Scientist: The target is a Streptomyces acyl carrier protein: MNTDTTRDKVESELRALLTERFEVPAELITPQAHVFGDLGLDSVDLMSAVAIMEERHQLTVSDKDLENLLVIGGIIDHFTELLERT

The starting binder is a nanobody: QWQLVESGGGLVQAGGSLRLSCTASGFEISGLISAWYRQTAGNEREWVAFIERLGYIYYAKSVKGRFTISRDNAKNTVYLQMNSLKPEDTAVYYCATHETNRPRRAVKLYWGQGTPVTVSS

Co-folded model of the target and the binder:
Amino acid sequence: MNTDTTRDKVESELRALLTERFEVPAELITPQAHVFGDLGLDSVDLMSAVAIMEERHQLTVSDKDLENLLVIGGIIDHFTELLERT
Amino acid sequence: QWQLVESGGGLVQAGGSLRLSCTASGFEISGLISAWYRQTAGNEREWVAFIERLGYIYYAKSVKGRFTISRDNAKNTVYLQMNSLKPEDTAVYYCATHETNRPRRAVKLYWGQGTPVTVSS
């Protein structure tokens, strides 16, 4: 897979996770979407989604960063950044 | 019928404080999300503070440390205490909740008419 598509891969994977595991309608998943306000998730859902992504990619998201990962575009950016460091 | 009515806005000098209130009628806010959004002229509404469904509280980076969201379930009311106000905080403030008590399927926010806040420099 071309590394230039890392962000696209993260986005696609996150969209699949949200739609399939958390039953979020695909049309609600926009870069500006707020996980609690726009997607109807709660803190357990957020922690679960992050934990799944951490396990799949063998990454760790710090508690400080997690508090700031409430908007879909920011989540995608953060995971992309972490993957590009490894 | 579900209604949210915001109040407490006004004109305040930079560095000052305001406390916004949002009273719900037709439903109980306990167990639902409670949120504050704001909108400046010509821009989309942006989130400010959240009490998410399990009771955890989150703030936008621009207001963290200055604003405090809280609620009083007995009064069916959500508050936003705004301290150390800046001209950039000038906006119409809206409180919001989901229509349903099953937020994993919630796709809409409901909010009222808003309460304007102006912070003069």
């Amino acid at each position: 897979m071309n590394t230039d598509t890392t962000r696209d891969k993260v986005e696609s994977e996150l969209r699949a996770l949200l739609t399939e595991r958390f039953e979020v309608p695909a049309e609600l998943i926009t870069p500006q979407a707020h996980v609690f306000g726009d997607l109807g998730l709660d803190s357990v859902d957020l922690m679960s989604a992050v934990a799944i992504m951490e396990e799949r990619h063998q990454l760790t998201v710090s508690d400080k960063d997690l508090e700031n990962l409430l908007v879909i575009g920011g989540i995608i950016d953060h995971f992309t950044e972490l993957l590009e460091r490894t | 019928q579900w209604q949210l009515v915001e109040s407490g806005g006004g004109l305040v000098q930079a560095g000052g404080s305001l406390r916004l209130s949002c009273t719900a009628s037709g439903f109980e806010i306990s167990g639902l999300i409670s949120a504050w959004y704001r909108q400046t002229a010509g821009n989309e509404r942006e989130w400010v503070a959240f009490i998410e469904r399990l009771g955890y509280i989150y703030y936008a980076k621009s207001v963290k440390g200055r604003f405090t969201i809280s609620r009083d379930n007995a009064k069916n009311t959500v508050y936003l205490q705004m301290n150390s106000l800046k001209p950039e905080d000038t906006a119409v403030y809206y409180c919001a909740t989901h229509e349903t008590n099953r937020p994993r399927r919630a796709v809409k926010l409901y909010w009222g008419q808003g309460t304007p806040v102006t912070v003069s420099s």

Where do they meet?

Colleague: Numbering runs sequentially along each chain, without an antibody scheme. Binder W47, F50 and Y58 cover a patch formed by target H34, F36, G37 and L70. CDR2 also meets target D42, S43 and V44, while CDR3 arginines pair with the target's acidic E23 and D45. All structures and binding effects here are computed, not measured. Each step modifies the template, meaning the best design so far.

Scientist: Take Y56F with H98I. Binder Y56 rests against target S43, and H98 hydrogen-bonds to the backbone of target F36 and G37. Is predicted affinity enhanced over the template?

Colleague: No, it is diminished, and the template stays. The variant has no reliable placement. Isoleucine's side chain cannot make those hydrogen bonds, a plausible cost, though this step does not separate the substitutions.

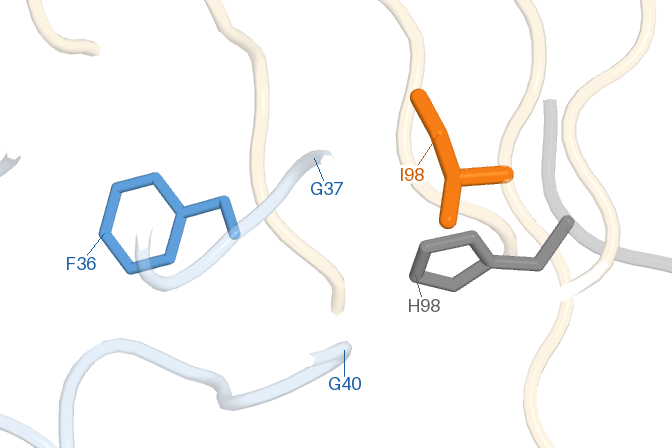
H98I is shown by target F36, G37 and G40, with the old side chain gray, the new one orange and target residues blue. In every panel, a dashed line is a polar contact in that particular model; the text goes by what most predictions agree on, which may be fewer bonds.

Scientist: Next come E52R, Y56F and L109I. Binder E52 touches target F36 and bonds to the S43 backbone, Y56 meets target S43, and L109 meets target G37. Does this variant retain less predicted affinity?

Colleague: Yes, far less, and its position is uncertain. Although binder E52 lies near the like-charged target D42, its hydrogen bond may matter more than that repulsion. The other substitutions could also contribute.

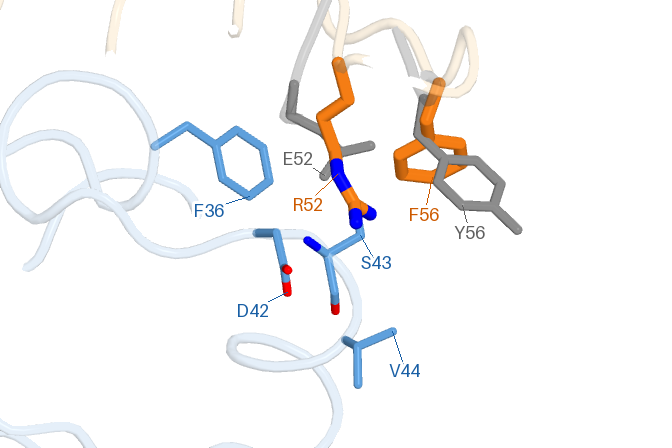
E52R and Y56F are overlaid on the template's pose beside target F36, D42, S43 and V44.

Scientist: What consequence do E52H, L54N and R104L have? Besides those E52 contacts, binder L54 lies against target D42 and V44, and R104 forms a salt bridge with target D45.

Colleague: Modelled binding becomes much weaker, with no dependable pose. Disturbing a hydrogen bond, a hydrophobic contact and a charge pair together may be too much.

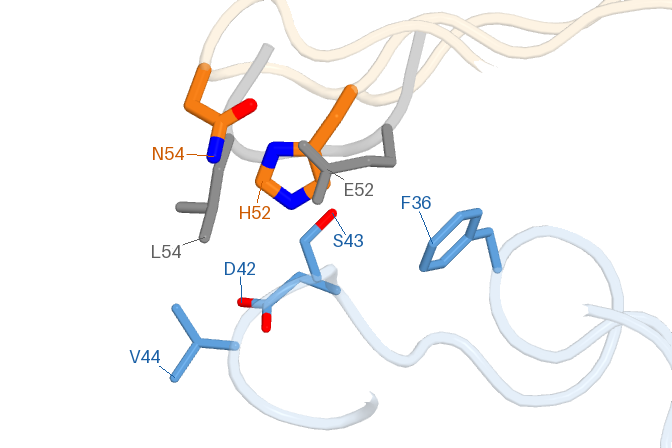
E52H and L54N are superimposed on the template's pose near target F36, D42, S43 and V44.

Scientist: L109H alone replaces the CDR3 leucine lying against target G37. In which direction does binding move, if any?

Colleague: Sharply upward in the prediction, making this the template. Binder H109 only grazes target G37 and D38. Elsewhere, binder I33 now meets target F36, and R102 pairs with target D42. Binder H98 settles against target G37 while losing its bond to F36. The benefit may come from the loops resettling more than from histidine's own contacts.

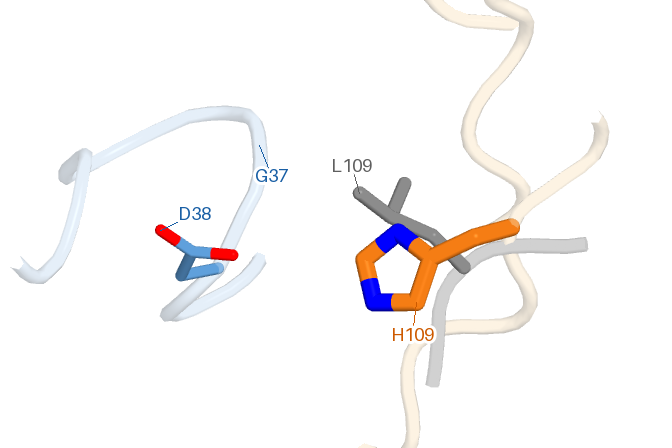
L109H is shown beside target G37 and D38.

Scientist: Now E52R alone. This glutamate touches target F36 and S43, hydrogen-bonding to the serine's backbone and side chain. Is the variant expected to bind more tightly than the template?

Colleague: No, far less tightly, and it cannot be placed with confidence. That isolates position 52. Glutamate can accept hydrogen bonds from both a backbone amide and a hydroxyl, whereas the longer arginine is a donor. Attraction to target D42 apparently cannot compensate.

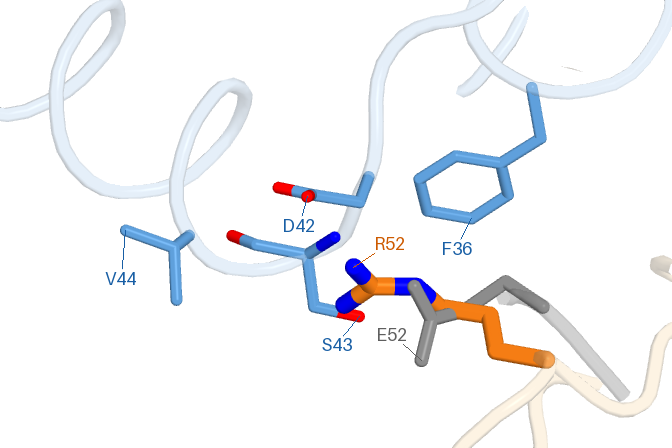
E52R is overlaid on the template's pose among target F36, D42, S43 and V44.

Scientist: Consider F50N, T100M and V107S. Binder F50 covers target H34, F36 and G37, T100 meets target G40, and V107 skims target G37 through G40. Is predicted affinity enhanced?

Colleague: No, it is greatly diminished, and no trustworthy pose emerges. Small, polar asparagine probably covers that patch poorly, though the CDR3 substitutions may share the blame.

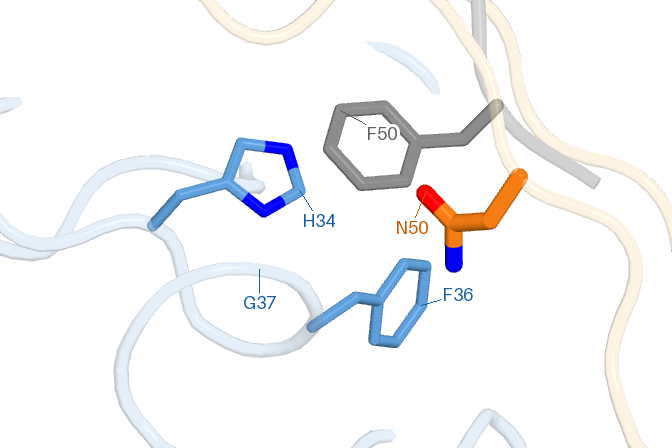
F50N is shown against target H34, F36 and G37.

Scientist: F50T, L54A and V107Y change that same ring, the leucine on target D42 and V44, and the valine beside target G37 through G40. Is less affinity retained?

Colleague: Yes, far less is predicted, with the arrangement unresolved. Two CDR2 side chains shrink while a CDR3 side chain grows, so lost packing and crowding are both possible.

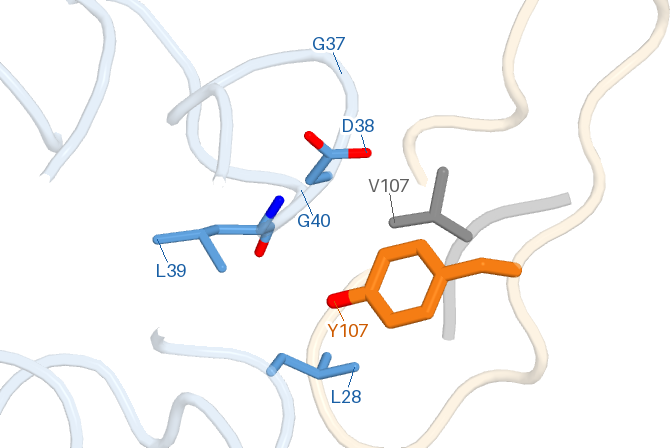
V107Y is laid onto the template's pose near target L28, G37, D38, L39 and G40.

Scientist: What do I33L and Y58L do to binding? Binder I33 in CDR1 touches target F36, while Y58 lies on target F36 and L70 and hydrogen-bonds to S43.

Colleague: Computed binding becomes much weaker, and the new contacts are uncertain. Leucine at 58 is hydrophobic but lacks both ring and hydroxyl, which may explain it. The reshaped residue 33 could matter too.

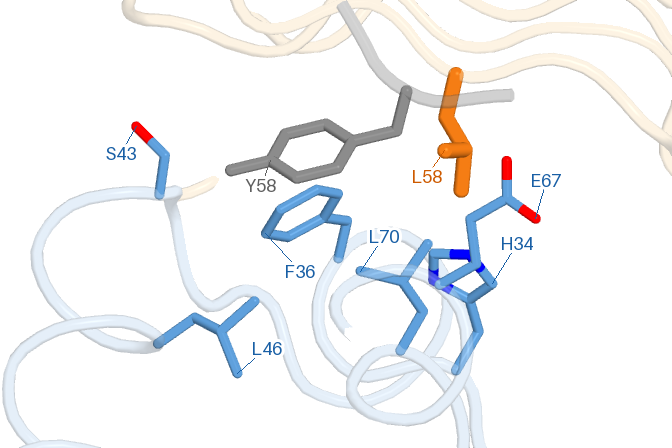
Y58L is shown among target H34, F36, S43, L46, E67 and L70.

Scientist: Next are Y56F, A106T and H109S. Binder Y56 meets target S43, A106 has no lasting contact, and H109 brushes target G37 and D38. Which way does predicted binding go?

Colleague: Upward, and all three enter the template. Binder F56 still meets target S43, T106 makes no stable contact, and S109 grazes target G37. So the hydroxyl at 56 seems dispensable, as does histidine at 109. The contacts do not explain the gain.

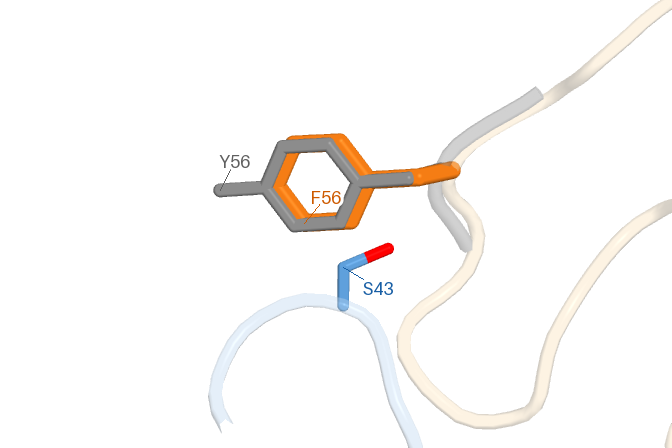
Y56F is shown next to target S43.

Scientist: R53P replaces a CDR2 arginine that lies against target D42 and forms a salt bridge with it. Does this variant bind more tightly?

Colleague: No, far less tightly, by prediction. Proline makes no lasting target contact, and binder E52 loses its packing against target S43. Removing the charge pair probably hurts, and proline's constrained backbone may also disturb its neighbour.

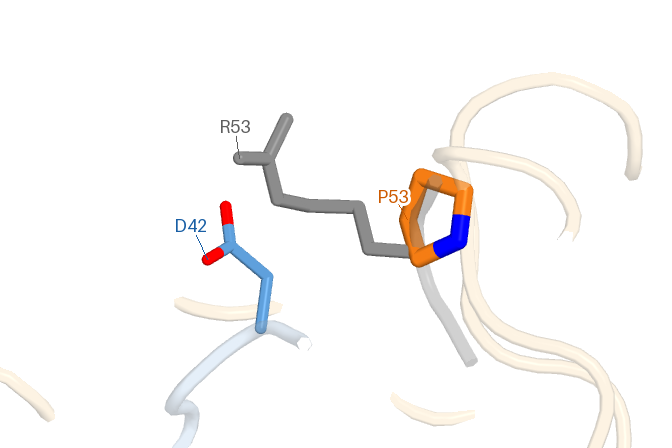
R53P is shown beside target D42.

Scientist: Then L54W, R102S and V107A. Binder L54 touches target D42 and V44, R102 pairs with target D42 and D45, and V107 skims target G37 through G40. Is modelled affinity enhanced?

Colleague: No, it falls steeply. Binder W54 keeps the leucine's partners, but S102 and A107 disengage. Binder T100 gains contact with target L41, while E52 comes off target F36 and Y58 loses its bond to target S43. Lost charge pairing is a likely cost, and the bulky tryptophan may displace CDR2.

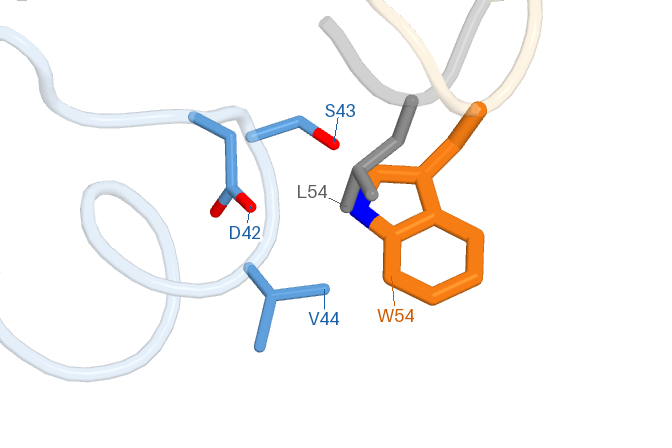
L54W is shown with target D42, S43 and V44.

Scientist: I33T and T100L alter the residues resting on target F36 and G40, respectively. Does the variant retain less predicted affinity?

Colleague: No, it holds more and becomes the template. Both new residues touch those partners only lightly. However, binder R53 gains a hydrogen bond to the target G40 backbone and a salt bridge with D45, and binder H98 gains a bond to the target G37 backbone. Together the substitutions may let these polar groups seat better.

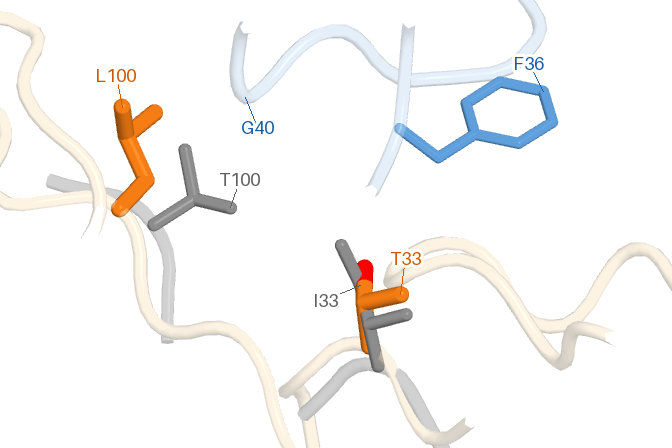
T100L and I33T are shown with target F36 and G40.

Scientist: What follows from Y58F, H98Y and L100I? Binder Y58 covers target F36 and L70 and bonds to S43, H98 touches and bonds to target G37, and L100 grazes target G40.

Colleague: Predicted binding becomes weaker. Binder F58 and Y98 keep their packing but lose those hydrogen bonds. Binder I100 and T33 sit closer against target G40 and F36, respectively, and R105 bonds to the target G40 backbone. These gains seemingly fail to replace the lost bonds.

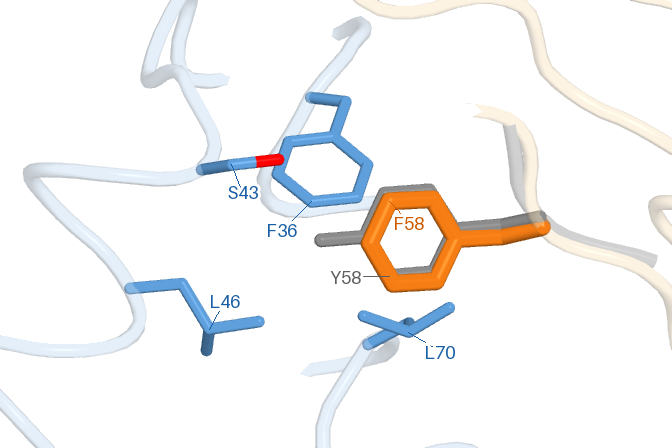
Y58F is shown among target F36, S43, L46 and L70.

Scientist: R53Y changes the arginine that now bonds to the target G40 backbone and pairs with D42 and D45. What is the direction of any change?

Colleague: Downward: computed binding deteriorates. Tyrosine lies against target G40 and L41, and the backbone of binder K61 gains a bond to target N68. Neutral packing appears a poor exchange for positive charge beside two aspartates.

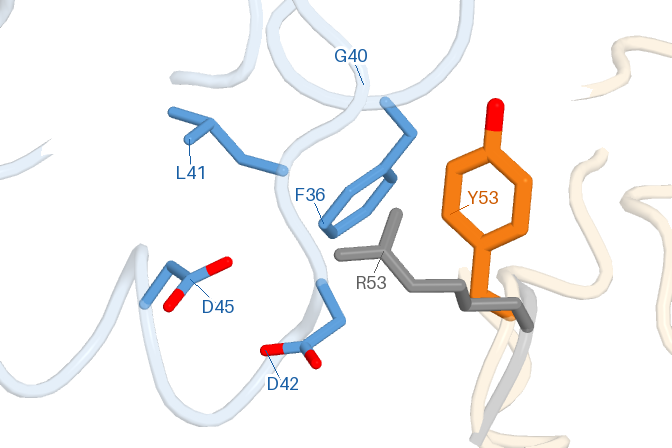
R53Y is shown near target F36, G40, L41, D42 and D45.

Scientist: E52H and R53N replace both the glutamate holding target S43 and the arginine holding target G40, D42 and D45. Is tighter binding expected?

Colleague: No, much looser, and the variant finds no convincing pose. Both replacements can hydrogen-bond, so polarity alone seems insufficient without the original charges and geometry.

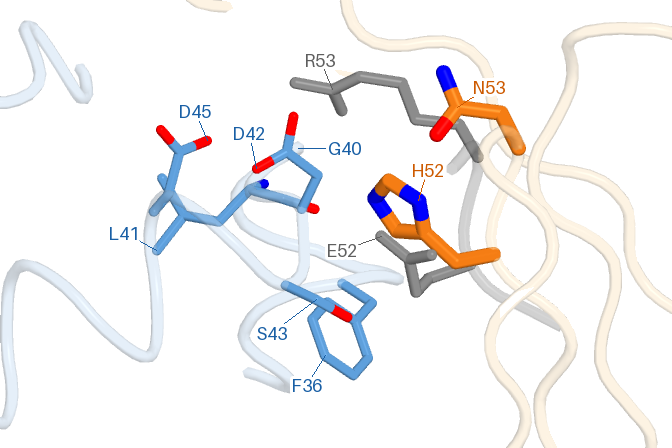
E52H and R53N are overlaid on the template's pose by target F36, G40, L41, D42, S43 and D45.

Scientist: Take R53L, L100H and T106F. Binder R53 has those same partners, L100 brushes target G40, and T106 has no persistent contact. Is predicted affinity enhanced?

Colleague: No, it is greatly diminished. Binder L53 merely grazes target D42, H100 touches target G40 and bonds to its backbone, and F106 remains unengaged. Binder R102 pairs with target D45, and R105 meets target E23 and V24. Losing the arginine at 53 probably outweighs these additions, consistent with the single substitutions there.

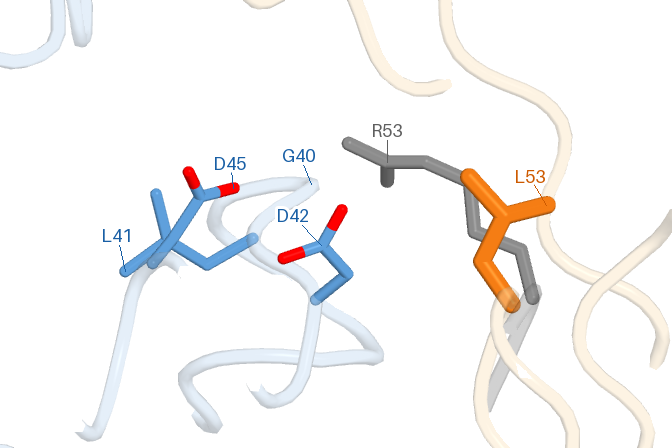
R53L is shown beside target G40, L41, D42 and D45.

Scientist: F50N, R53S and Y58F change the ring over target H34, F36 and G37, the arginine at the aspartates, and the tyrosine bonded to target S43. Is less affinity retained?

Colleague: Yes, far less in the prediction. Binder N50 only skims target H34 and F36, and S53 hardly reaches target D42. Binder F58 contacts target F36, L46 and L70 but cannot bond to S43. Losses of packing, charge and hydrogen bonding may all contribute.

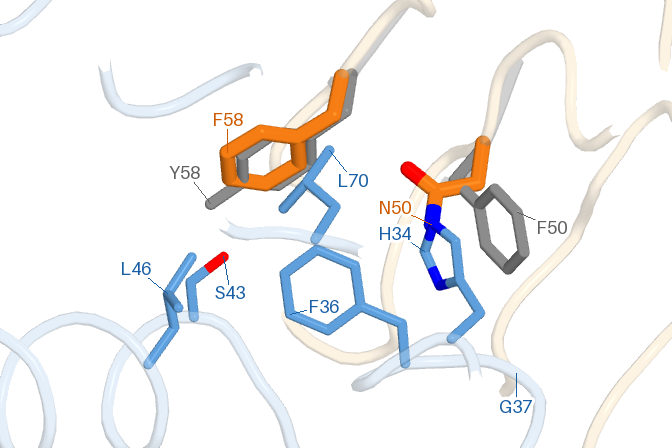
Y58F and F50N are shown with target H34, F36, G37, S43, L46 and L70.

Scientist: Which design ranks best overall?

Colleague: The template carrying I33T, Y56F, T100L, A106T and L109S relative to the start. It is predicted to bind far better than the starting design, with a confidently modelled interface: QWQLVESGGGLVQAGGSLRLSCTASGFEISGLTSAWYRQTAGNEREWVAFIERLGFIYYAKSVKGRFTISRDNAKNTVYLQMNSLKPEDTAVYYCATHELNRPRRTVKSYWGQGTPVTVSS

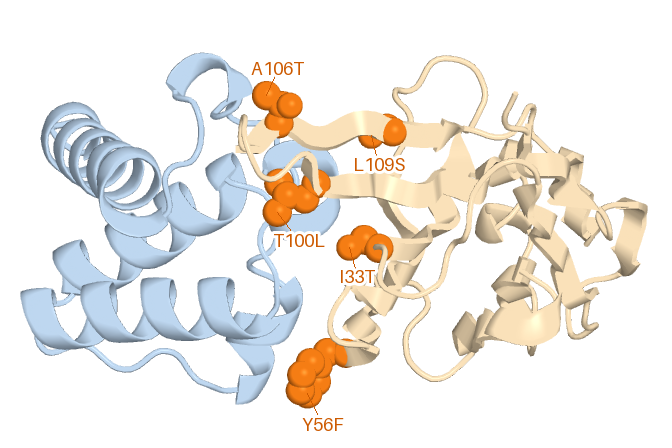
The final complex shows the target in pale blue and the binder in pale orange, with side chains that differ from the start as orange spheres.

Scientist: So what does this target want from a binder?

Colleague: The predictions favor aromatic cover from binder W47, F50 and Y58 over target H34, F36 and L70, although W47 is never varied. They favor precise polar partners: glutamate at 52 and probably tyrosine's hydroxyl at 58 for target S43, arginine at 53 for target D42 and D45, and probably histidine at 98 for the target G37 backbone. Leucine suits binder position 54, though its alternatives appear only in combinations, and phenylalanine suffices at 56.

The room for improvement lies at lightly contacting binder positions such as 33, 100 and 109, where substitutions seem to help other residues engage. Avoid reversing the charge at 52, removing it at 53, or trading the rings at 50 and 58 for smaller side chains.